# Side-chain substitutions in a minibinder against Entomospira thioredoxin

The starting design is a helical minibinder of 71 residues that sets its first and fourth helices against a mostly loop-built surface of thioredoxin from Entomospira. All structures and effects described here are a model's predictions, plausible but unverified by experiment.

Target sequence: MVKHLTKETFQAAIDEDKLTMVDFWAEWCGPCRMLGPVLDDIAKTMSDKVSVCKVNTDLEQELAMRYNISSIPCVIYFRKGEALRASLGFKPKENFVKEIDELLGK

Starting design: SYNKTYWRNFKKFFDYYFEKYGEKKIEEDPELKRLFDEFKEILEKGDEDDEEAIEELFELKQELIEYMRSL

This is the structural model for those sequences.
């Protein structure tokens, strides 16, 4: 299940030992809306490997500024509070699966 | 730079919501009209390197989002 994070819930989500991917998006961003179904599928089929979260950058401007989010969609991977990698732009599921496996296996 | 990307995003934000409501509905709601007009004026007269303009747009965006959510 994809979790929608706010300023109040963000830190707890990224502090987990489990790999967490956070999608920074906005309503006006066409490619962001296309990415939604891709992330829904990852959340459903890879729940044992990764937690999938979203941050609406229009509603959470402080979070977006904190991570210097300007180009969207932007997916940042976290583990134990640490940002591990950023993935910019729309990508199909296969690209995210590869990134997830690399972060877990390496 | 971040300022150039922010400026482009503000234009996309404006265009998306302006089209979503439409000119007639915006003109019929004085607060929507005020907020859209102020946003548009800064985008047209400002400069993507003007950090005060960028700060004003962030504030206006937040106000506009709050007002739209109240509708």
């Amino acid at each position: 299940m994809v979790k929608h994070l706010t300023k109040e819930t963000f830190q707890a989500a990224i502090d987990e030992d489990k790999l967490t991917m956070v999608d920074f998006w906005a309503e006006w961003c066409g490619p962001c809306r296309m990415l939604g179904p891709v992330l829904d599928d990852i959340a459903k089929t890879m729940s044992d490997k990764v937690s999938v979260c979203k941050v609406n950058t229009d509603l959470e401007q402080e979070l977006a500024m904190r991570y210097n989010i300007s180009s969207i969609p932007c997916v940042i991977y976290f583990r134990k509070g640490e940002a591990l990698r950023a993935s910019l732009g729309f990508k199909p599921k296969e690209n995210f699966v590869k990134e997830i496996d690399e972060l877990l296996g390496k | 730079s971040y300022n150039k990307t922010y400026w482009r995003n503000f234009k996309k934000f404006f265009d998306y919501y302006f089209e979503k409501y439409g000119e007639k509905k915006i003109e019929e709601d004085p607060e929507l009209k005020r907020l859209f007009d102020e946003f548009k004026e800064i985008l047209e007269k400002g400069d993507e390197d003007d950090e005060e303009a960028i700060e004003e747009l962030f504030e206006l965006k937040q106000e506009l989002i709050e007002y739209m959510r109240s509708l």

Along binder helix 1, Tyr2 meets target Asn68, Thr5 and Tyr6 lie against target Ser70, and Asn9, Lys12, Phe13 and Tyr16 gather around target Trp28. From helix 4, Phe58 reaches target Met65, Lys61 and Ile65 meet target Asp58, and Arg69 rests on target Leu59. Each substitution below is in the binder, and each mutant is built on the best design so far.

## Gln62→Arg

Gln62, in helix 4, only grazes target Gln61. Against the starting design, the arginine mutant is predicted to bind more strongly, and it is carried forward. Arginine makes the same marginal contact, so the interface does not explain the gain.

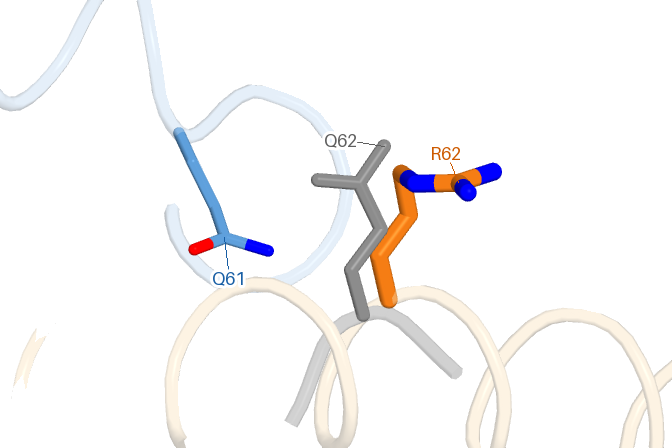
Gln62→Arg beside target Gln61, with the old side chain gray, the new one orange and target residues blue. Here and below, any dashes link polar atoms that lie close in one sampled model; the text counts only contacts that most of the models share.

## Tyr2→Asn + Phe58→Gln

Tyr2 lies against target Asn68, while Phe58 now only brushes target Gln61. Predicted binding is reduced, and the pair is dropped. Asn2 merely skims target Ser70, and Gln58 skims target Gln61 and Met65. Losing aromatic surface may be the cost, but the two effects cannot be separated.

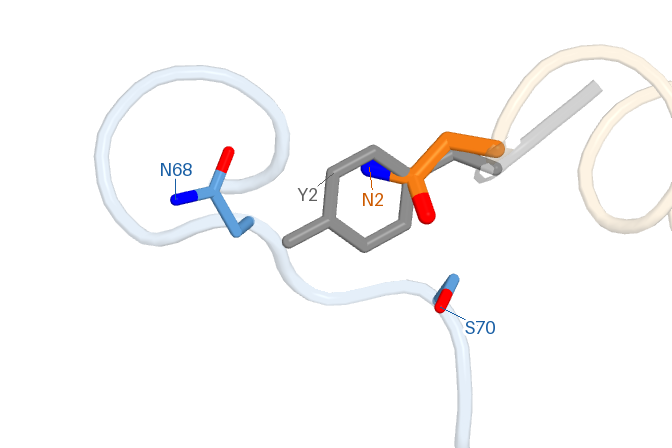
Tyr2→Asn with target Asn68 and Ser70.

## Ile65→Val

Ile65, in helix 4, rests on target Asp58. If tested, the valine mutant should come out ahead of the best design so far, and it is adopted. Valine touches both Asp58 and Leu59 of the target, suggesting that a shorter hydrophobic side chain fits this loop more snugly.

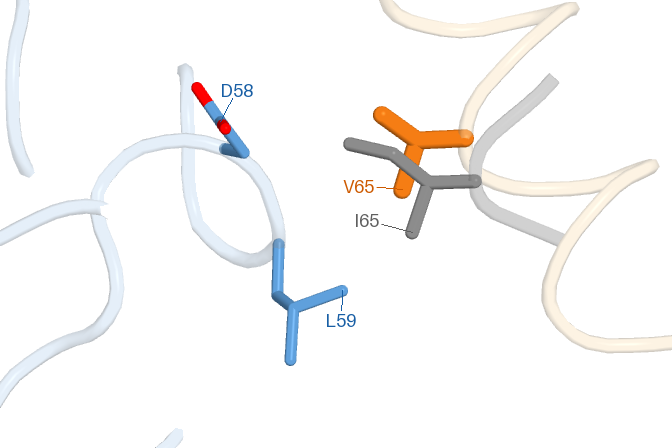
Ile65→Val with target Asp58 and Leu59.

## Asn9→Glu

Asn9 lies against target Trp28 and hydrogen-bonds to the backbone of target Ser70. With glutamate, computed binding deteriorates sharply, so asparagine stays. Glu9 still reaches the tryptophan, but the hydrogen bond disappears, as does the contact of binder Tyr6 with Ser70. A carboxylate cannot donate a hydrogen bond as an amide can, which probably matters here.

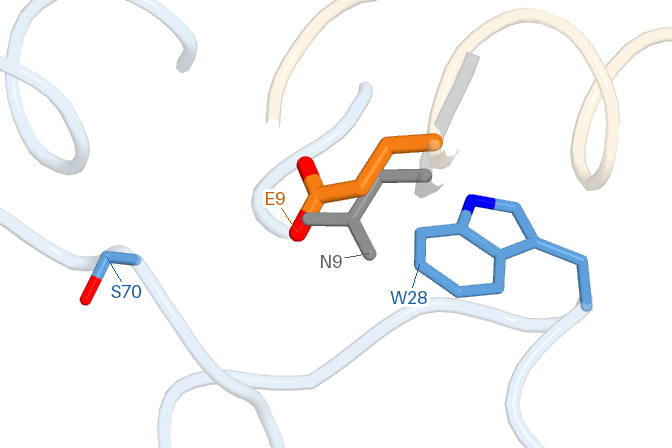
Asn9→Glu with target Trp28 and Ser70.

## Tyr17→Trp

Tyr17, in helix 1, has only glancing contact with target Glu27 and Asp58. After the substitution the binder likely binds as before, and tyrosine is retained. The larger ring settles against Glu27, but this peripheral contact apparently adds little.

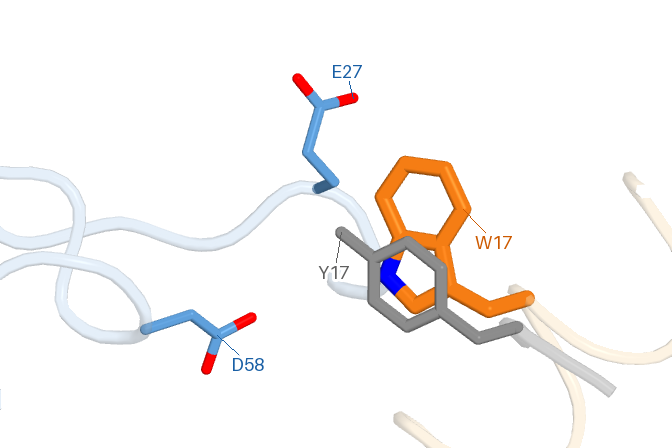
Tyr17→Trp with target Glu27 and Asp58.

## Phe13→Tyr + Arg62→Glu

Phe13 sits against target Trp28 and Asp58, and Arg62 grazes target Gln61. Relative to the best design so far, the mutant is predicted to be far weaker and is discarded. The model cannot place it reliably on the target. An added hydroxyl may crowd the site of Phe13, although this pair alone cannot exclude the charge reversal as the cause.

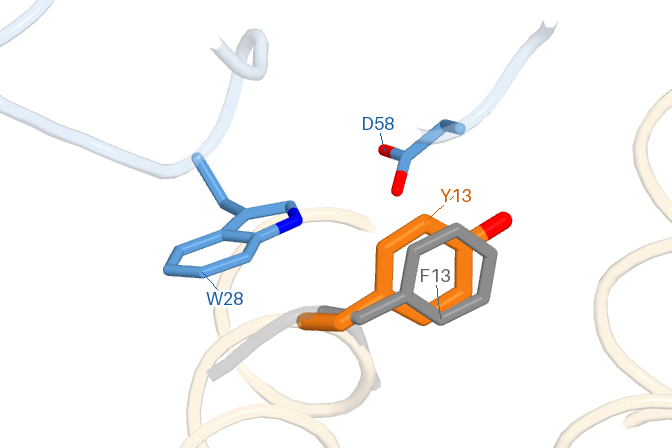
Phe13→Tyr with target Trp28 and Asp58, the mutant superimposed on the earlier design's pose.

## Arg69→Glu

Arg69, in helix 4, leans on target Leu59. Predicted binding is essentially unchanged, and arginine remains. Glutamate leans on the same leucine, so the contact probably depends on the aliphatic stem of the side chain more than on its charge.

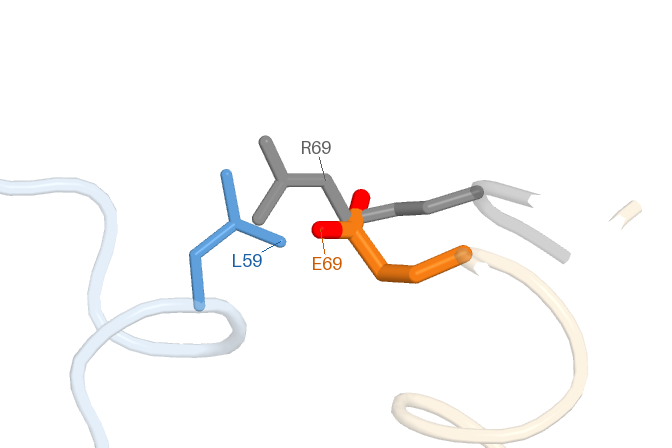
Arg69→Glu with target Leu59.

## Phe58→Asn

Phe58 lightly touches target Gln61. In a test, the asparagine mutant should fall far behind the best design so far, and it is set aside. The backbone at position 58 gains a hydrogen bond to Gln61, and binder Tyr2 gains contact with target Ser70. These additions do not explain the loss; the phenyl ring may instead support the binder's own packing.

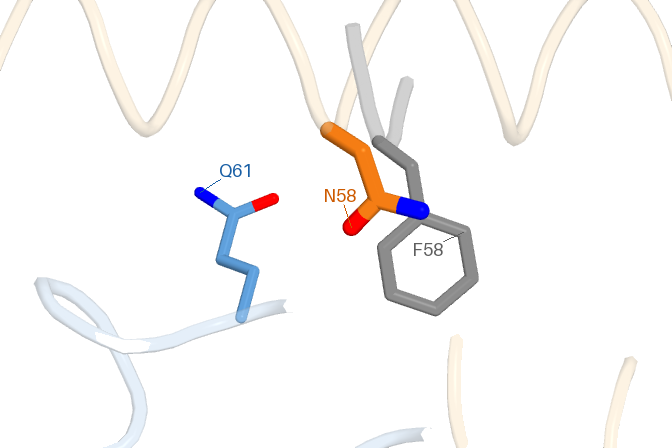
Phe58→Asn with target Gln61.

## Thr5→Ser

Thr5 rests against target Ser70. Modelled binding holds steady with serine, which is not adopted. The contact survives, implying that the methyl group of threonine contributes little.

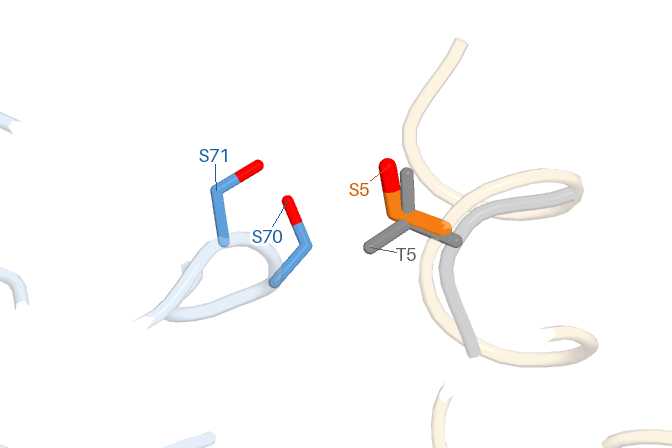
Thr5→Ser with target Ser70 and Ser71.

## Arg62→His

Arg62 lies just within reach of target Gln61. With histidine, the binder is expected to bind about as well, and arginine is kept. His62 is equally marginal, while binder Tyr17 gains a hydrogen bond to target Glu27 without evident benefit. A full positive charge seems unnecessary at position 62.

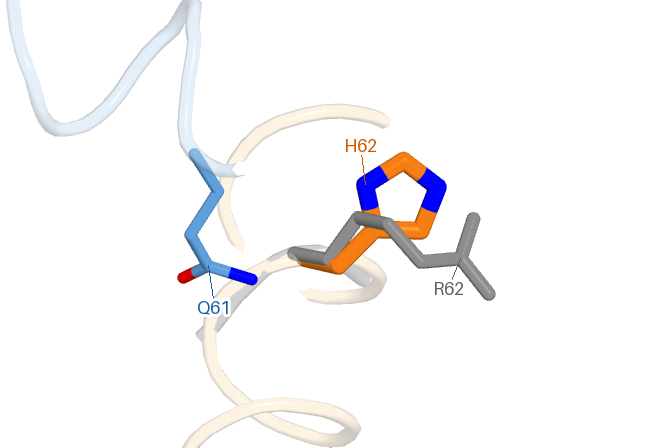
Arg62→His with target Gln61.

## Val65→Asn + Arg69→Met

Val65 contacts target Asp58 and Leu59, and Arg69 shares that leucine. Compared with the best design so far, the pair is predicted to bind much more weakly and is rejected.

Asn65 keeps the Leu59 contact and hydrogen-bonds to the Asp58 backbone, and binder Phe58 and Lys61 gain hydrogen bonds to target Gln61. Met69, however, scarcely reaches Leu59, and binder Tyr6 leaves target Ser70. The new polar bonds may not repay poorer hydrophobic packing, though neither substitution can be blamed alone.

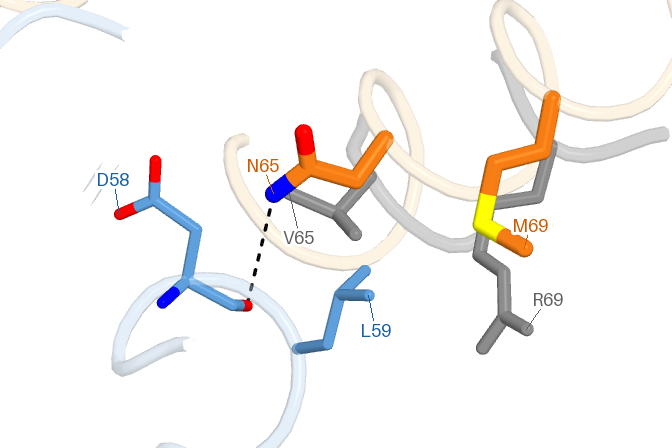
Val65→Asn + Arg69→Met with target Asp58 and Leu59.

## Phe58→Met + Lys61→Glu

Phe58 brushes target Gln61, while Lys61 lies along that residue and forms a salt bridge with target Asp58. Predicted binding is greatly reduced, and neither substitution is kept. No dependable binding arrangement emerges. Glutamate would replace the salt bridge with repulsion between like charges, but loss of the phenyl ring may also contribute.

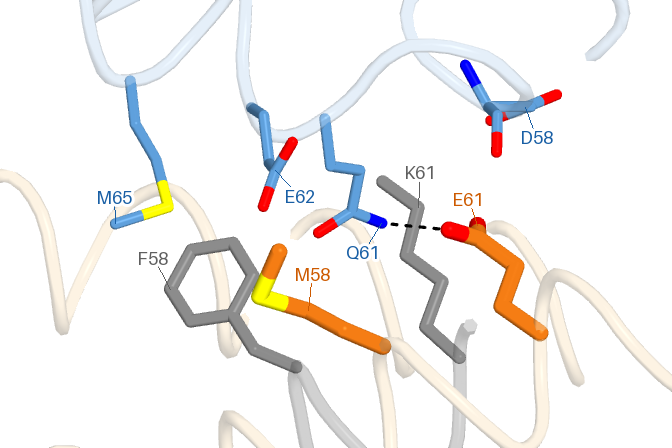
Phe58→Met + Lys61→Glu with target Asp58, Gln61, Glu62 and Met65.

## Thr5→Asn + Lys12→Ser

Thr5 touches target Ser70, and Lys12 flanks target Trp28. If tested, this mutant should surpass the best design so far, and both substitutions are carried forward. Asn5 adds a hydrogen bond to Ser70 while keeping the packing, and Ser12 still meets Trp28. The new bond is a plausible source of the gain, although shortening the lysine could also help.

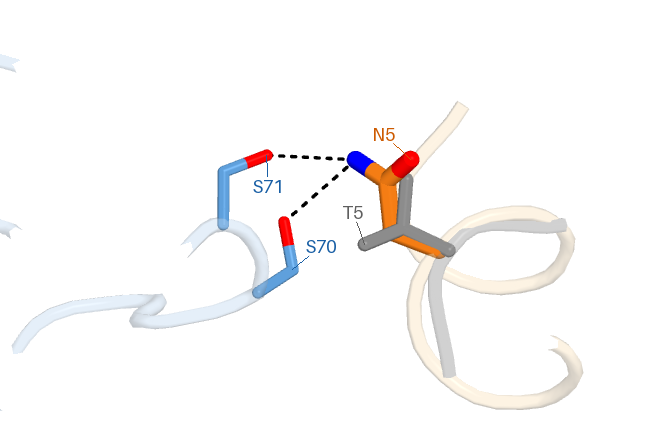
Thr5→Asn with target Ser70 and Ser71.

## Tyr16→Asn

Tyr16 covers target Glu27 and Trp28. Computed binding falls steeply with asparagine, so tyrosine stays. The mutant's position on the target becomes uncertain, probably because a small amide cannot replace the broad ring that lies against the tryptophan.

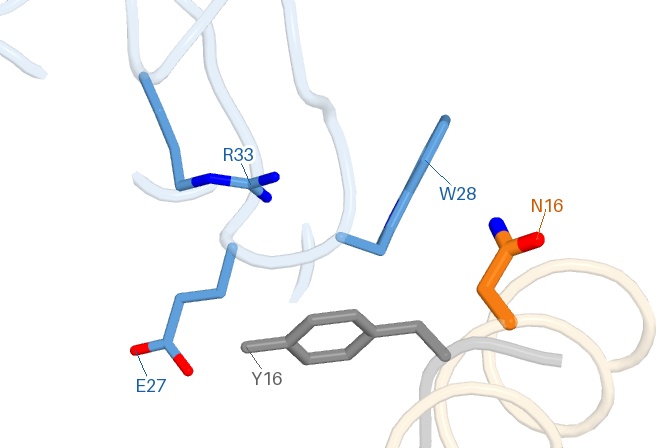
Tyr16→Asn with target Glu27, Trp28 and Arg33.

## Ser12→Thr + Phe13→Leu

Both residues touch target Trp28, and Phe13 also reaches target Asp58. After these substitutions the binder likely binds much as before, and they are not retained. Thr12 and Leu13 both meet Trp28, though leucine no longer reaches Asp58. At least beside Thr12, position 13 seems to accept a hydrophobic side chain that is not aromatic.

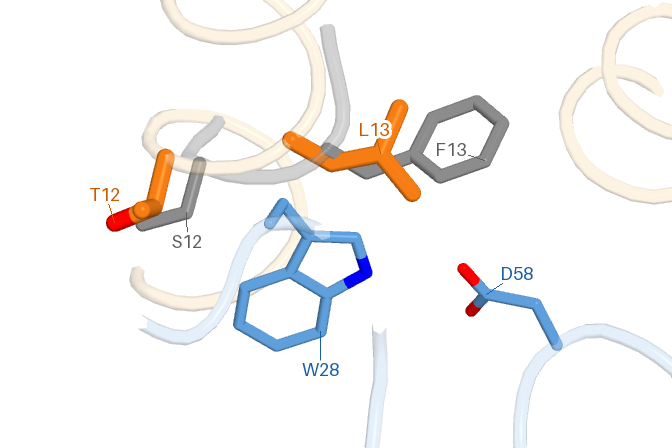
Ser12→Thr + Phe13→Leu with target Trp28 and Asp58.

## Tyr2→Arg + Arg62→Glu

Tyr2 rests on target Asn68, and Arg62 skims target Gln61. Against the best design so far, the mutant is predicted to be stronger, and it takes over that role. Arg2 lies against target Ser70, Glu62 remains marginal, and binder Lys61 and the Phe58 backbone gain hydrogen bonds to target Gln61.

A small shift in seating may account for the gain, which belongs to the pair. Glu62 is tolerated here, pointing to Tyr13 as the likelier problem in Phe13→Tyr + Arg62→Glu, although the backgrounds differ.

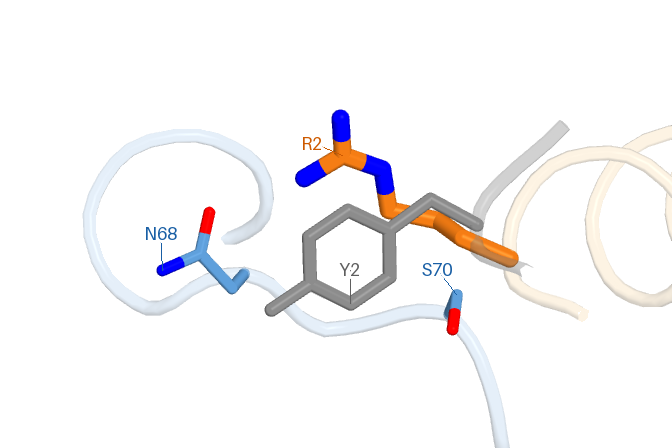
Tyr2→Arg with target Asn68 and Ser70.

## Phe58→Tyr

Phe58 now lies against target Gln61 and Met65, its backbone hydrogen-bonded to the former. Predicted binding is reduced with tyrosine, and phenylalanine is kept. Tyr58 preserves that bond and the Met65 contact but loses the packing against Gln61. Binder Lys61 also loses its hydrogen bond to Gln61, and the bond from binder Asn5 moves from target Ser70 to Ser71. The extra hydroxyl may nudge the binder out of position.

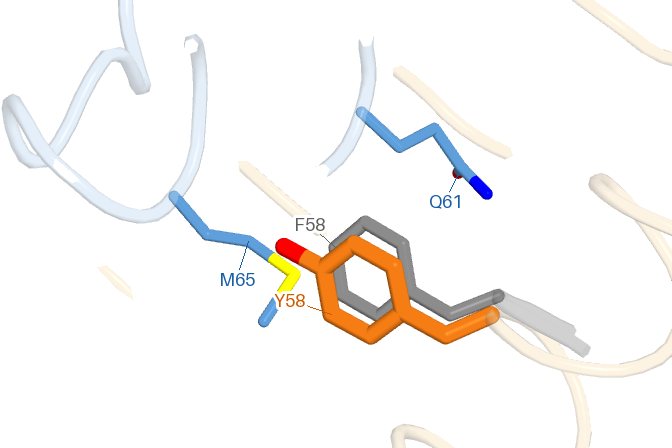
Phe58→Tyr with target Gln61 and Met65.

## Tyr16→His + Tyr17→His

Tyr16 lies over target Glu27 and Trp28, while Tyr17 grazes target Glu27 and Asp58. If tested, the mutant should trail the best design so far by a wide margin, and it is discarded. His16 keeps the same partners, and His17 only skims Glu27. Smaller, more polar rings may cover this surface poorly, consistent with Tyr16→Asn, but neither histidine is examined alone.

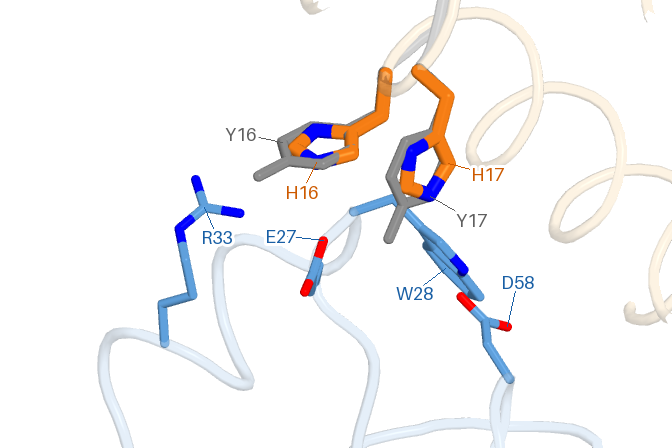
Tyr16→His + Tyr17→His with target Glu27, Trp28, Arg33 and Asp58.

## The resulting design

The best design overall carries Tyr2→Arg + Thr5→Asn + Lys12→Ser + Gln62→Glu + Ile65→Val. It is predicted to bind far better than the starting design, with a confidently modelled interface.

Final design: SRNKNYWRNFKSFFDYYFEKYGEKKIEEDPELKRLFDEFKEILEKGDEDDEEAIEELFELKEELVEYMRSL

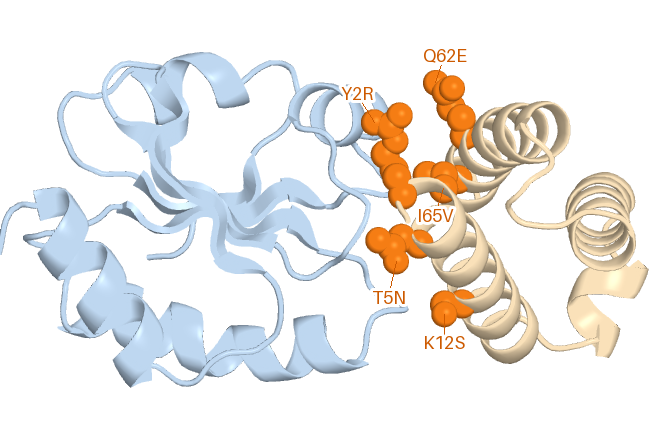
The final complex, with the target pale blue, the binder pale orange and side chains that differ from the start as orange spheres.

## What the target asks of a binder

On helix 1, the predictions favor a large aromatic residue at position 16 and a hydrophobic one at 13, phenylalanine or possibly leucine, against target Trp28. Asn9 ties this patch to the backbone of target Ser70. Arg2, Asn5 and Tyr6 also gather at Ser70, and a small residue suffices at position 12.

On helix 4, they favor Lys61 for its salt bridge to target Asp58 and hydrogen bond to target Gln61, and Phe58 beside target Gln61 and Met65. Valine is preferred at 65, although it is not among the main contacts in the final model. Position 69 accepts either arginine or glutamate against target Leu59, and position 62 tolerates varied polar residues.

The predictions argue against glutamate at 9, asparagine at 16 and replacing Phe58. On the weaker evidence of paired substitutions, they also disfavor tyrosine at 13, glutamate at 61, histidines at 16 and 17, and Asn65 with Met69. Added hydrogen bonds do not reliably improve predicted binding when they come at the expense of hydrophobic packing.